# A minibinder for ribosome-binding factor A

The target was bacterial ribosome-binding factor A: MGRKWIARVREEIKRRLSEILEFGTRDPRLELVTVMDVRISSDLNYATIYVSVTGREASEEEAIKVLNEHRGFFRSELAKRLTLRHTPELRFELDLVEKRARRIEEVLREEGSRNL

The starting design was a minibinder of 94 residues: MKRVEVERELEVEGERYLFVLVIDQGPRGRLRIHIRIRDLSGEGHSMYTLKFVLKAKKFDSLDELERYARRLVSRAEEAVIEFIRFQLRRRRER

Predicted starting complex, target first:
């Protein structure tokens, strides 16, 4: 399989999971979860989904726990939206290297505080 | 109940992006803010939806909320550009 095909699959998975989180779930513990990156195993059986959780009230640990407890739901919803013959098993991990989303949050909170 | 959407085109390292900020105003001045970043280039770069909740005053009209949203877009622009720049570097390393 070529590098372009794998990159397309990663981006498609990222797009569809983002849609599922935004429109397909009602769990408030997942409200502030953003899909940041997707990695697929060499045998294509597993995908690691790296997420960021924003907001001072959100628990990163709780969000990751909830995501992984419901990975079957996300895999089933993803399978409906992908054209792949086999949808990989999902594992959710916190994206520890992405700090730029936190910077955006800081700026928004600074402006919000001026309007209290 | 009240919802506004404001957008701005950005150019980062020669690629075009659409920065869209959506605010949904909830009760007691609670604002749900989505920042959507879409790649306008033909290479299929990522889309991101970043989600935030913050507390601000309760806005009485859509015009007031929209002016606030435009202020947020202006205030966040540099940080959004840096987010995009960082994600471009990560993608090149994949």
């Amino acid at each position: 399989m070529g590098r372009k095909w794998i990159a397309r699959v990663r981006e498609e998975i990222k797009r569809r999971l983002s849609e599922i989180l935004e429109f397909g779930t009602r769990d408030p513990r997942l409200e502030l979860v953003t899909v940041m990156d997707v990695r697929i195993s060499s045998d294509l059986n597993y995908a690691t989904i790296y997420v960021s959780v924003t907001g001072r009230e959100a628990s990163e640990e709780e969000a990751i726990k909830v995501l992984n407890e419901h990975r079957g739901f996300f895999r089933s919803e993803l399978a409906k939206r992908l054209t792949l013959r086999h949808t990989p098993e999902l594992r959710f991990e916190l994206d520890l290297v992405e700090k730029r989303a936190r910077r955006i949050e800081e700026v928004l909170r600074e402006e919000g505080s001026r309007n209290l | 109940m009240k919802r506004v959407e404001v957008e701005r085109e950005l150019e980062v390292e020669g690629e075009r992006y659409l920065f869209v900020l959506v605010i949904d105003q909830g009760p007691r001045g609670r604002l749900r803010i989505h920042i959507r970043i879409r790649d306008l280039s033909g290479e299929g770069h990522s889309m991101y939806t970043l989600k935030f909740v913050l507390k601000a005053k309760k806005f009485d009209s859509l015009d007031e909320l929209e002016r606030y949203a435009r202020r947020l877009v202006s205030r966040a622009e540099e940080a959004v550009i840096e987010f995009i720049r960082f994600q471009l570097r990560r993608r090149r390393e994949r």

The site took in the target's helical segments around Glu11 and Ile104 and a strand running from Val33 to Arg39. The binder faced it mainly with its fourth strand and its helix. All structures and binding outcomes below were predicted by computer, and none was measured. Each variant was compared with the parent sequence, the best design up to that point, and every change refers to a binder residue.

1. Ile33Asp + Arg71Val altered a third-strand residue that grazed target Leu108 and a helix residue that formed a salt bridge with target Glu111 and a hydrogen bond to Asn115. The pair was predicted to weaken binding greatly and was discarded. No reliable pose emerged. Either the new charge near a leucine or the loss of the salt bridge could have been responsible.

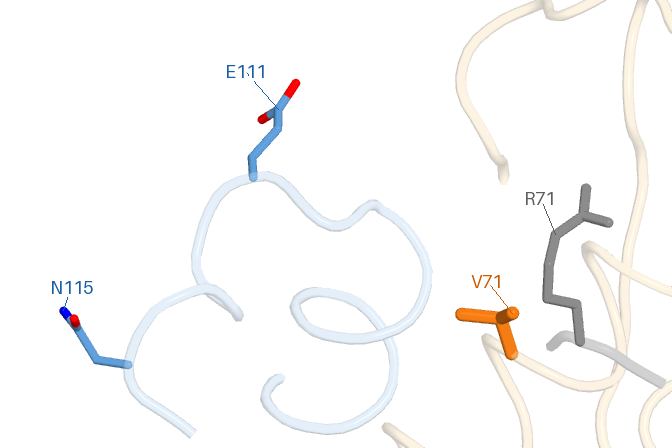
Arg71Val beside target Glu111 and Asn115, with the old side chain gray, the new one orange and target residues blue. The close-ups each come from a single predicted structure, whose polar contacts are dashed; the text counts only contacts that most of the models share.

2. Ser46Thr added a methyl group to a fourth-strand residue that hydrogen-bonded to target Glu11. Binding was predicted to weaken, and the parent sequence stood. The variant could not be placed with confidence, and since threonine retains a hydroxyl, the cause was unclear.

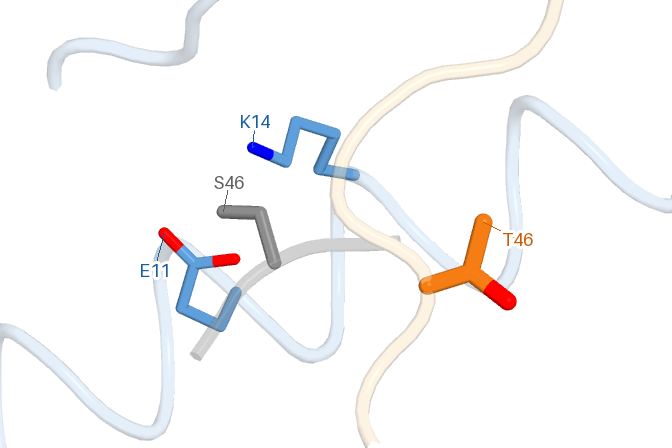
Ser46Thr, overlaid on the parent pose, with target Glu11 and Lys14.

3. Gln87Glu put a negative charge on the helix, where glutamine had lightly touched target Met36 and Glu98. The prediction was much weaker binding, so glutamine stayed. No dependable pose was found, but repulsion from target Glu98 was a plausible cause.

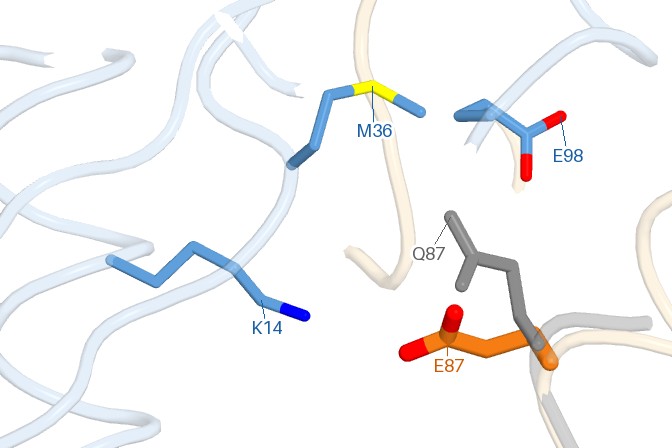
Gln87Glu, overlaid on the parent pose, with target Lys14, Met36 and Glu98.

4. Phe52Leu replaced a fourth-strand ring that lay against target Thr54, Ile104, Glu105 and Leu108. It was predicted to weaken binding severely and was dropped. The pose became uncertain. Leucine, though also hydrophobic, was probably too small to fill the space between these residues.

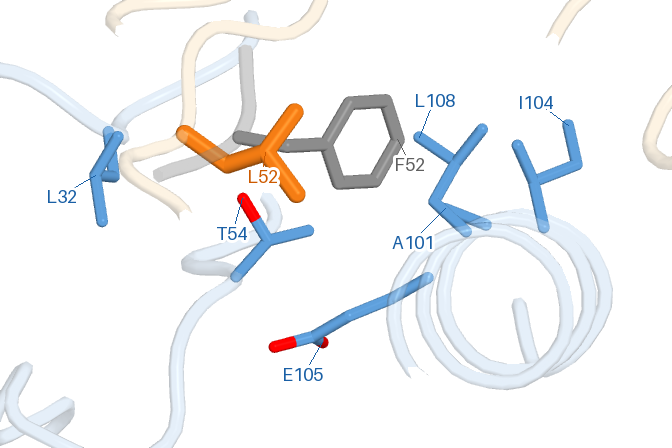
Phe52Leu, overlaid on the parent pose, with target Thr54, Ile104, Glu105 and Leu108.

5. Arg89Gln + Arg94His removed two positive charges. Arg89, on the helix, sat near target Arg100. Arg94, at the chain's end, paired with target Asp37 and hydrogen-bonded to the Arg3 backbone, but also lay near Arg10 and against Arg39. Predicted binding was essentially unchanged, and the pair was not adopted. Gln89 made no lasting contact, while His94 rested on target Arg39 and hydrogen-bonded to it. Reduced repulsion may have offset the lost salt bridge.

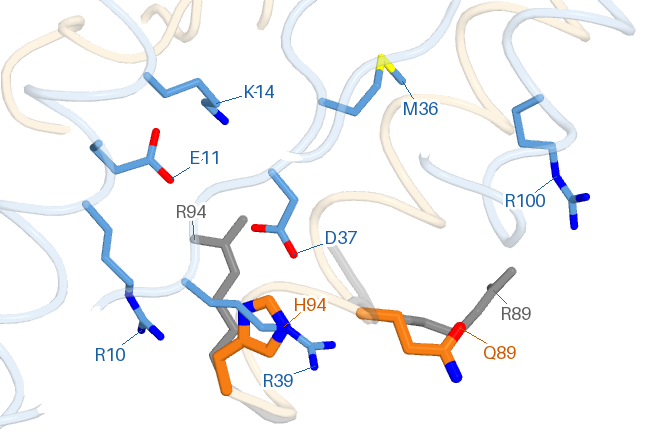
Arg89Gln + Arg94His with target Arg10, Asp37, Arg39 and Arg100.

6. Arg94Lys kept the terminal positive charge among target Arg10, Asp37 and Arg39. It was predicted to leave binding about the same, and the parent sequence was retained. Lysine still paired with target Asp37 and still lay near Arg39, apparently preserving a similar balance of attraction and repulsion.

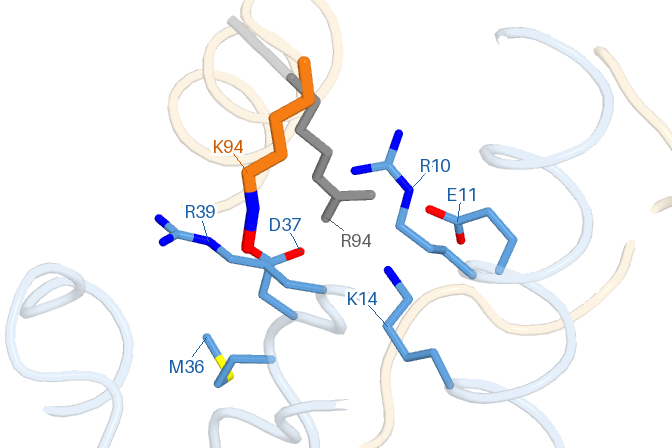
Arg94Lys with target Arg10, Asp37 and Arg39.

7. Gly44Ile gave a side chain to a loop position that had no consistent contact with the target. This was predicted to strengthen binding, and the variant became the parent sequence. Ile44 settled against target Ala7, Arg8 and Glu11, and binder Glu43 gained a salt bridge with Arg8. The isoleucine probably covered exposed nonpolar surface, which includes the hydrocarbon stems of charged residues, and may have steadied the loop.

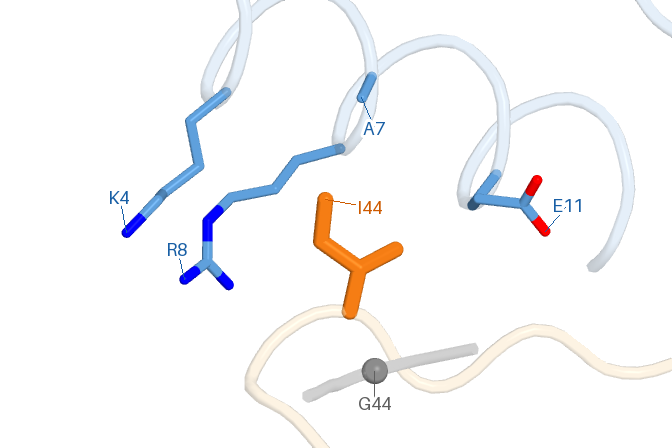
Gly44Ile with target Ala7, Arg8 and Glu11.

8. Thr49Tyr + Gln87Arg changed a fourth-strand residue with a backbone hydrogen bond to target Thr34, and the glutamine that now hydrogen-bonded to target Glu98. Together they were predicted to weaken binding sharply, and neither was kept. Tyr49 held the backbone bond and reached target Ser18, while Arg87 met target Met36 and paired with Asp95. Target Glu22 switched partners from binder Arg36 to Lys51, and binder Arg90 no longer packed against target Asp37. The larger side chains may have displaced their neighbors, though this variant could not separate their effects.

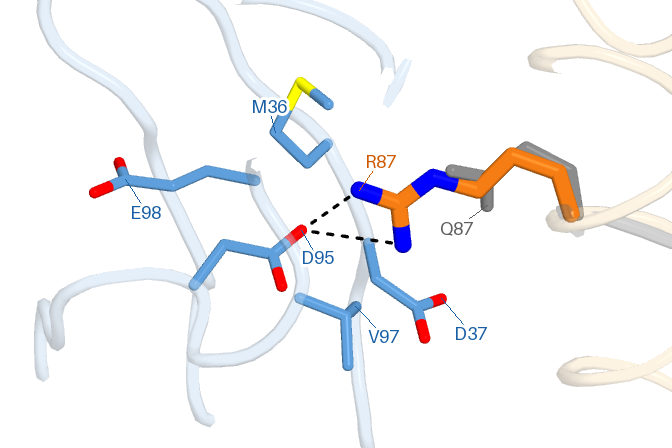
Gln87Arg with target Met36, Asp37, Asp95 and Glu98.

9. Gln87Arg alone replaced the neutral partner of target Glu98. It was predicted to weaken binding and was set aside. Arginine formed salt bridges with target Asp95 and Glu98 and both touched Met36 and hydrogen-bonded to its backbone. Yet binder Arg90 again lost its packing on target Asp37, suggesting that arginines one helical turn apart competed for the same acidic patch.

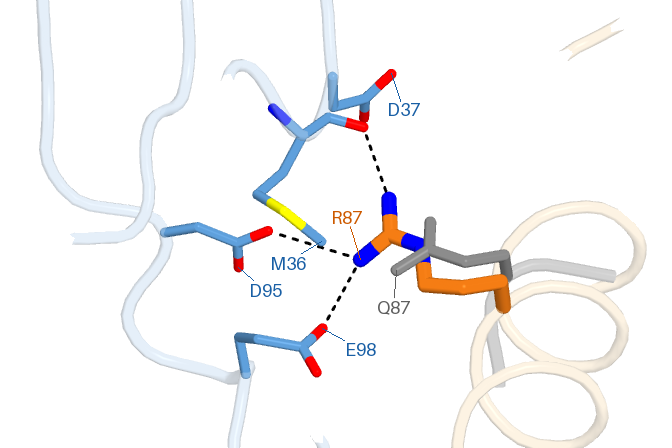
Gln87Arg with target Met36, Asp37, Asp95 and Glu98.

10. Ala79Leu enlarged a helix residue that touched target Arg103 and Ile104. Stronger binding was predicted, and the change was carried forward. Leucine kept those contacts and extended to target Val107, probably filling hydrophobic space that alanine had left open. Contacts shifted elsewhere too: binder Leu54 reached target Arg109, and binder Ala56 and Tyr68 reached Gly112, while binder Ser46, Leu50 and Val80 lost contacts.

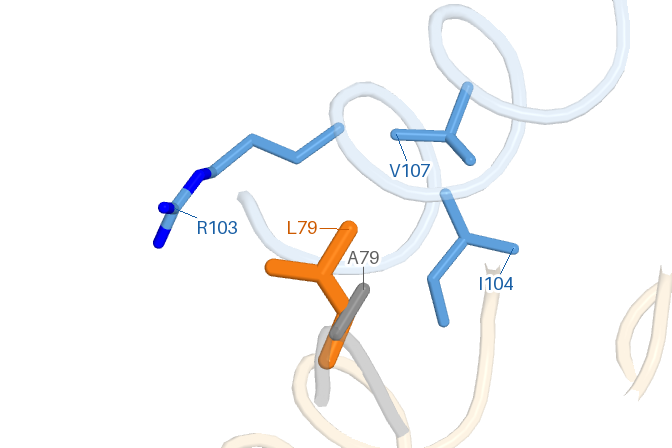
Ala79Leu with target Arg103, Ile104 and Val107.

11. Phe52Leu, now alongside Ile44 and Leu79, again removed the ring contacting target Thr54, Ile104, Glu105 and Leu108. It was predicted to weaken binding drastically, and phenylalanine remained. Once more there was no trustworthy pose, suggesting that the added packing elsewhere could not replace this ring.

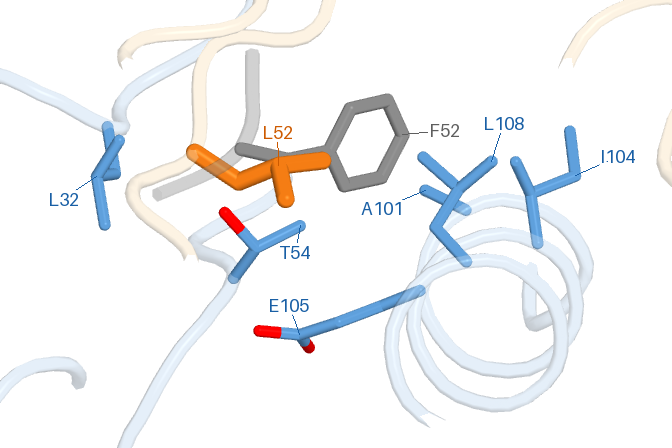
Phe52Leu, overlaid on the parent pose, with target Thr54, Ile104, Glu105 and Leu108.

12. Ala56Val + Arg94Gln altered a loop residue resting on target Gly112 and the terminal arginine, which paired with target Asp37 while pressing against Arg10 and Arg39. The combination was predicted to strengthen binding and became the parent sequence. Val56 stayed on target Gly112. Gln94 hydrogen-bonded to target Arg10 and Asp37 and packed against both arginines, and binder Ser46 regained its bond to target Glu11. A neutral amide may have suited this patch of mixed charge, but removing the charge had brought no gain in variant 5, and the valine could equally have been responsible.

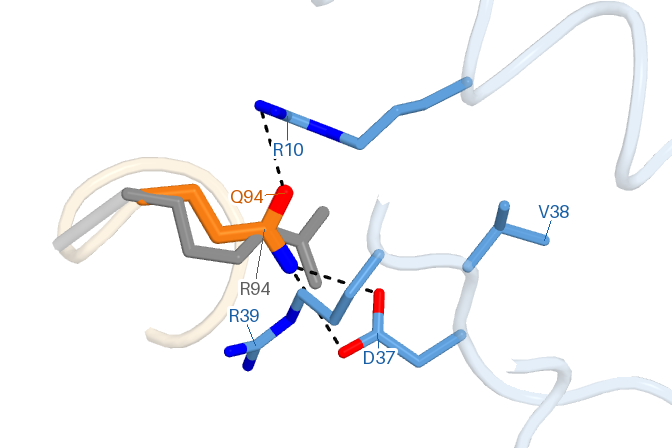
Arg94Gln with target Arg10, Asp37 and Arg39.

13. Thr49Tyr alone placed a large ring on the residue whose backbone bonded to target Thr34. Binding was predicted to weaken greatly, so threonine was kept. Tyrosine touched target Ser18, but the backbone bond disappeared. Target Glu22 again traded binder Arg36 for Lys51 and also lost its packing with binder His34. This disturbance around Glu22, seen in both tyrosine variants, suggested that the ring crowded the area.

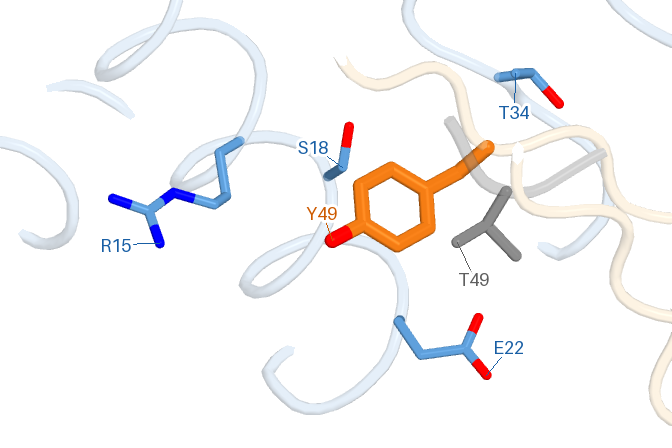
Thr49Tyr with target Ser18, Glu22 and Thr34.

14. Met47Glu + Gln87Arg changed a fourth-strand methionine that brushed target Glu11, Lys14 and Arg15, along with the glutamine bonded to target Glu98. The pair was predicted to weaken binding substantially and was discarded. Glu47 made backbone hydrogen bonds with target Glu11 and Lys14, and Arg87 paired with target Asp95 and Glu98. Binder Arg90 lost its packing as before, and binder His34 and Glu82 lost their bonds to target Glu22 and Arg103, respectively. The contribution of Glu47 remained unresolved.

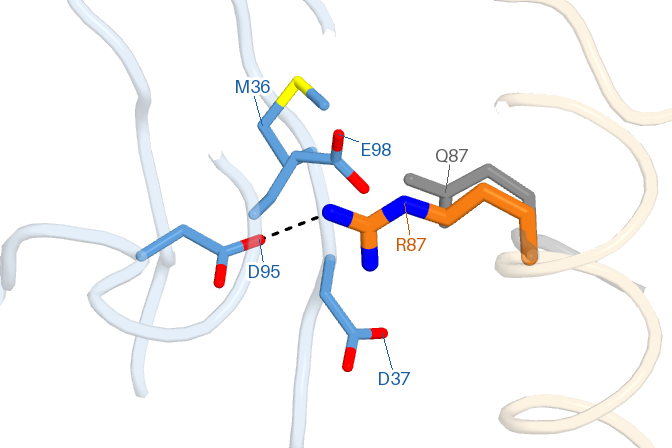
Gln87Arg with target Met36, Asp37, Asp95 and Glu98.

15. Gln87Arg by itself replaced the hydrogen-bond partner of target Glu98, this time with Gln94 nearby. It was predicted to weaken binding markedly and was not retained. The salt bridges to target Asp95 and Glu98 returned, but binder Arg90 lost its packing on target Asp37, and binder Gln94 its packing on target Arg10. The new ion pairs seemed to cost more in neighboring fit than they supplied.

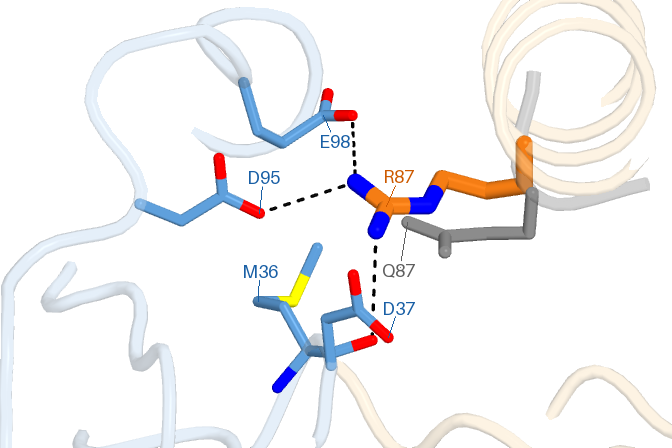
Gln87Arg with target Met36, Asp37, Asp95 and Glu98.

16. Val53Leu lengthened a fourth-strand residue that touched target Leu32 and made a backbone hydrogen bond with Arg109. Little difference in binding was predicted, and valine stayed. Leucine preserved both interactions, although binder Arg30 lost its salt bridge with target Glu31. The extra carbon apparently found nothing useful to cover.

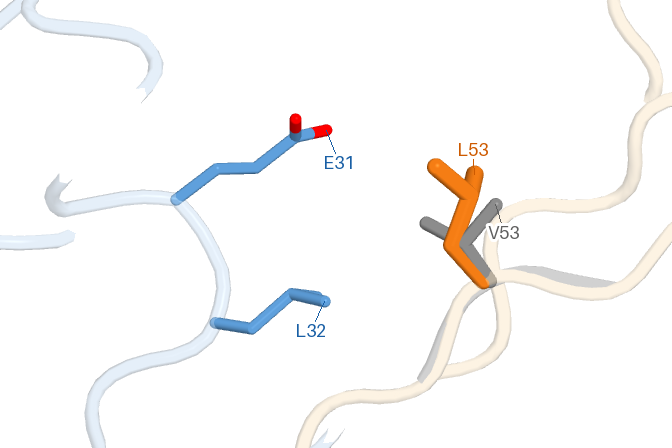
Val53Leu with target Glu31 and Leu32.

17. Ser46Thr revisited the hydroxyl bonded to target Glu11. It was predicted to leave binding largely unaffected, and the parent sequence stood. Threonine packed against target Glu11 in place of the hydrogen bond. The contacts did not explain the contrast with variant 2, though the intervening changes may have made the interface more tolerant.

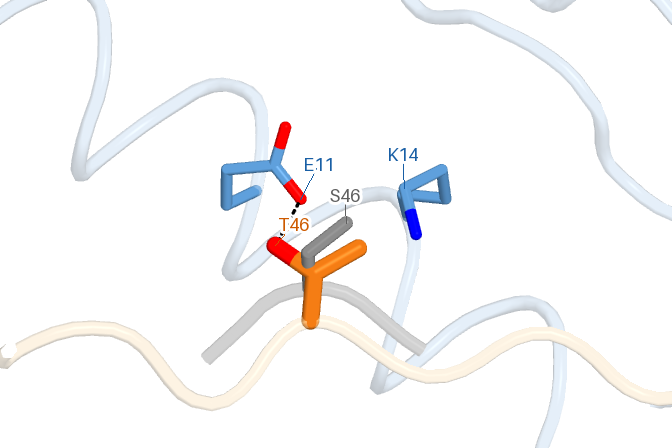
Ser46Thr with target Glu11 and Lys14.

The best design was variant 12, carrying Gly44Ile + Ala56Val + Ala79Leu + Arg94Gln. It had a confidently modelled interface and was predicted to bind far more strongly than the starting design.

Its sequence was: MKRVEVERELEVEGERYLFVLVIDQGPRGRLRIHIRIRDLSGEIHSMYTLKFVLKVKKFDSLDELERYARRLVSRAEELVIEFIRFQLRRRREQ

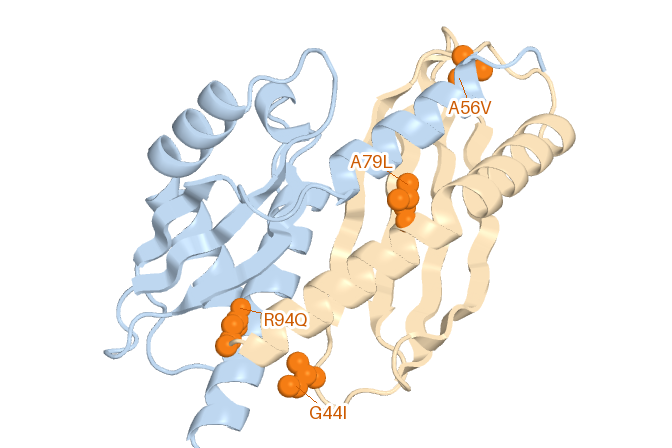
The final complex, with the target pale blue, the binder pale orange and side chains that differ from the start as orange spheres.

The predictions favored hydrophobic side chains fitted to the target's helices: the ring of Phe52 against target Ile104 and Leu108, leucine at 79 reaching target Val107, and isoleucine at 44 beside target Ala7. Binder Tyr48, Leu72, Phe83 and Phe86 supplied further packing, although they were never varied. Among polar positions, the predictions favored threonine at 49 on target Thr34 and neutral glutamine at 87 beside target Glu98, with binder Arg36, Arg71 and Arg90 paired to target Glu22, Glu111 and Asp37, respectively. Val56 and Gln94 were favored only as a pair, while position 53 tolerated valine or leucine.

The changes to avoid were leucine at 52, tyrosine at 49, either charge at 87, and Ile33Asp + Arg71Val. Threonine at 46 offered no advantage. On this target, covering open nonpolar surface was predicted to help, whereas new salt bridges that disturbed neighboring contacts were not.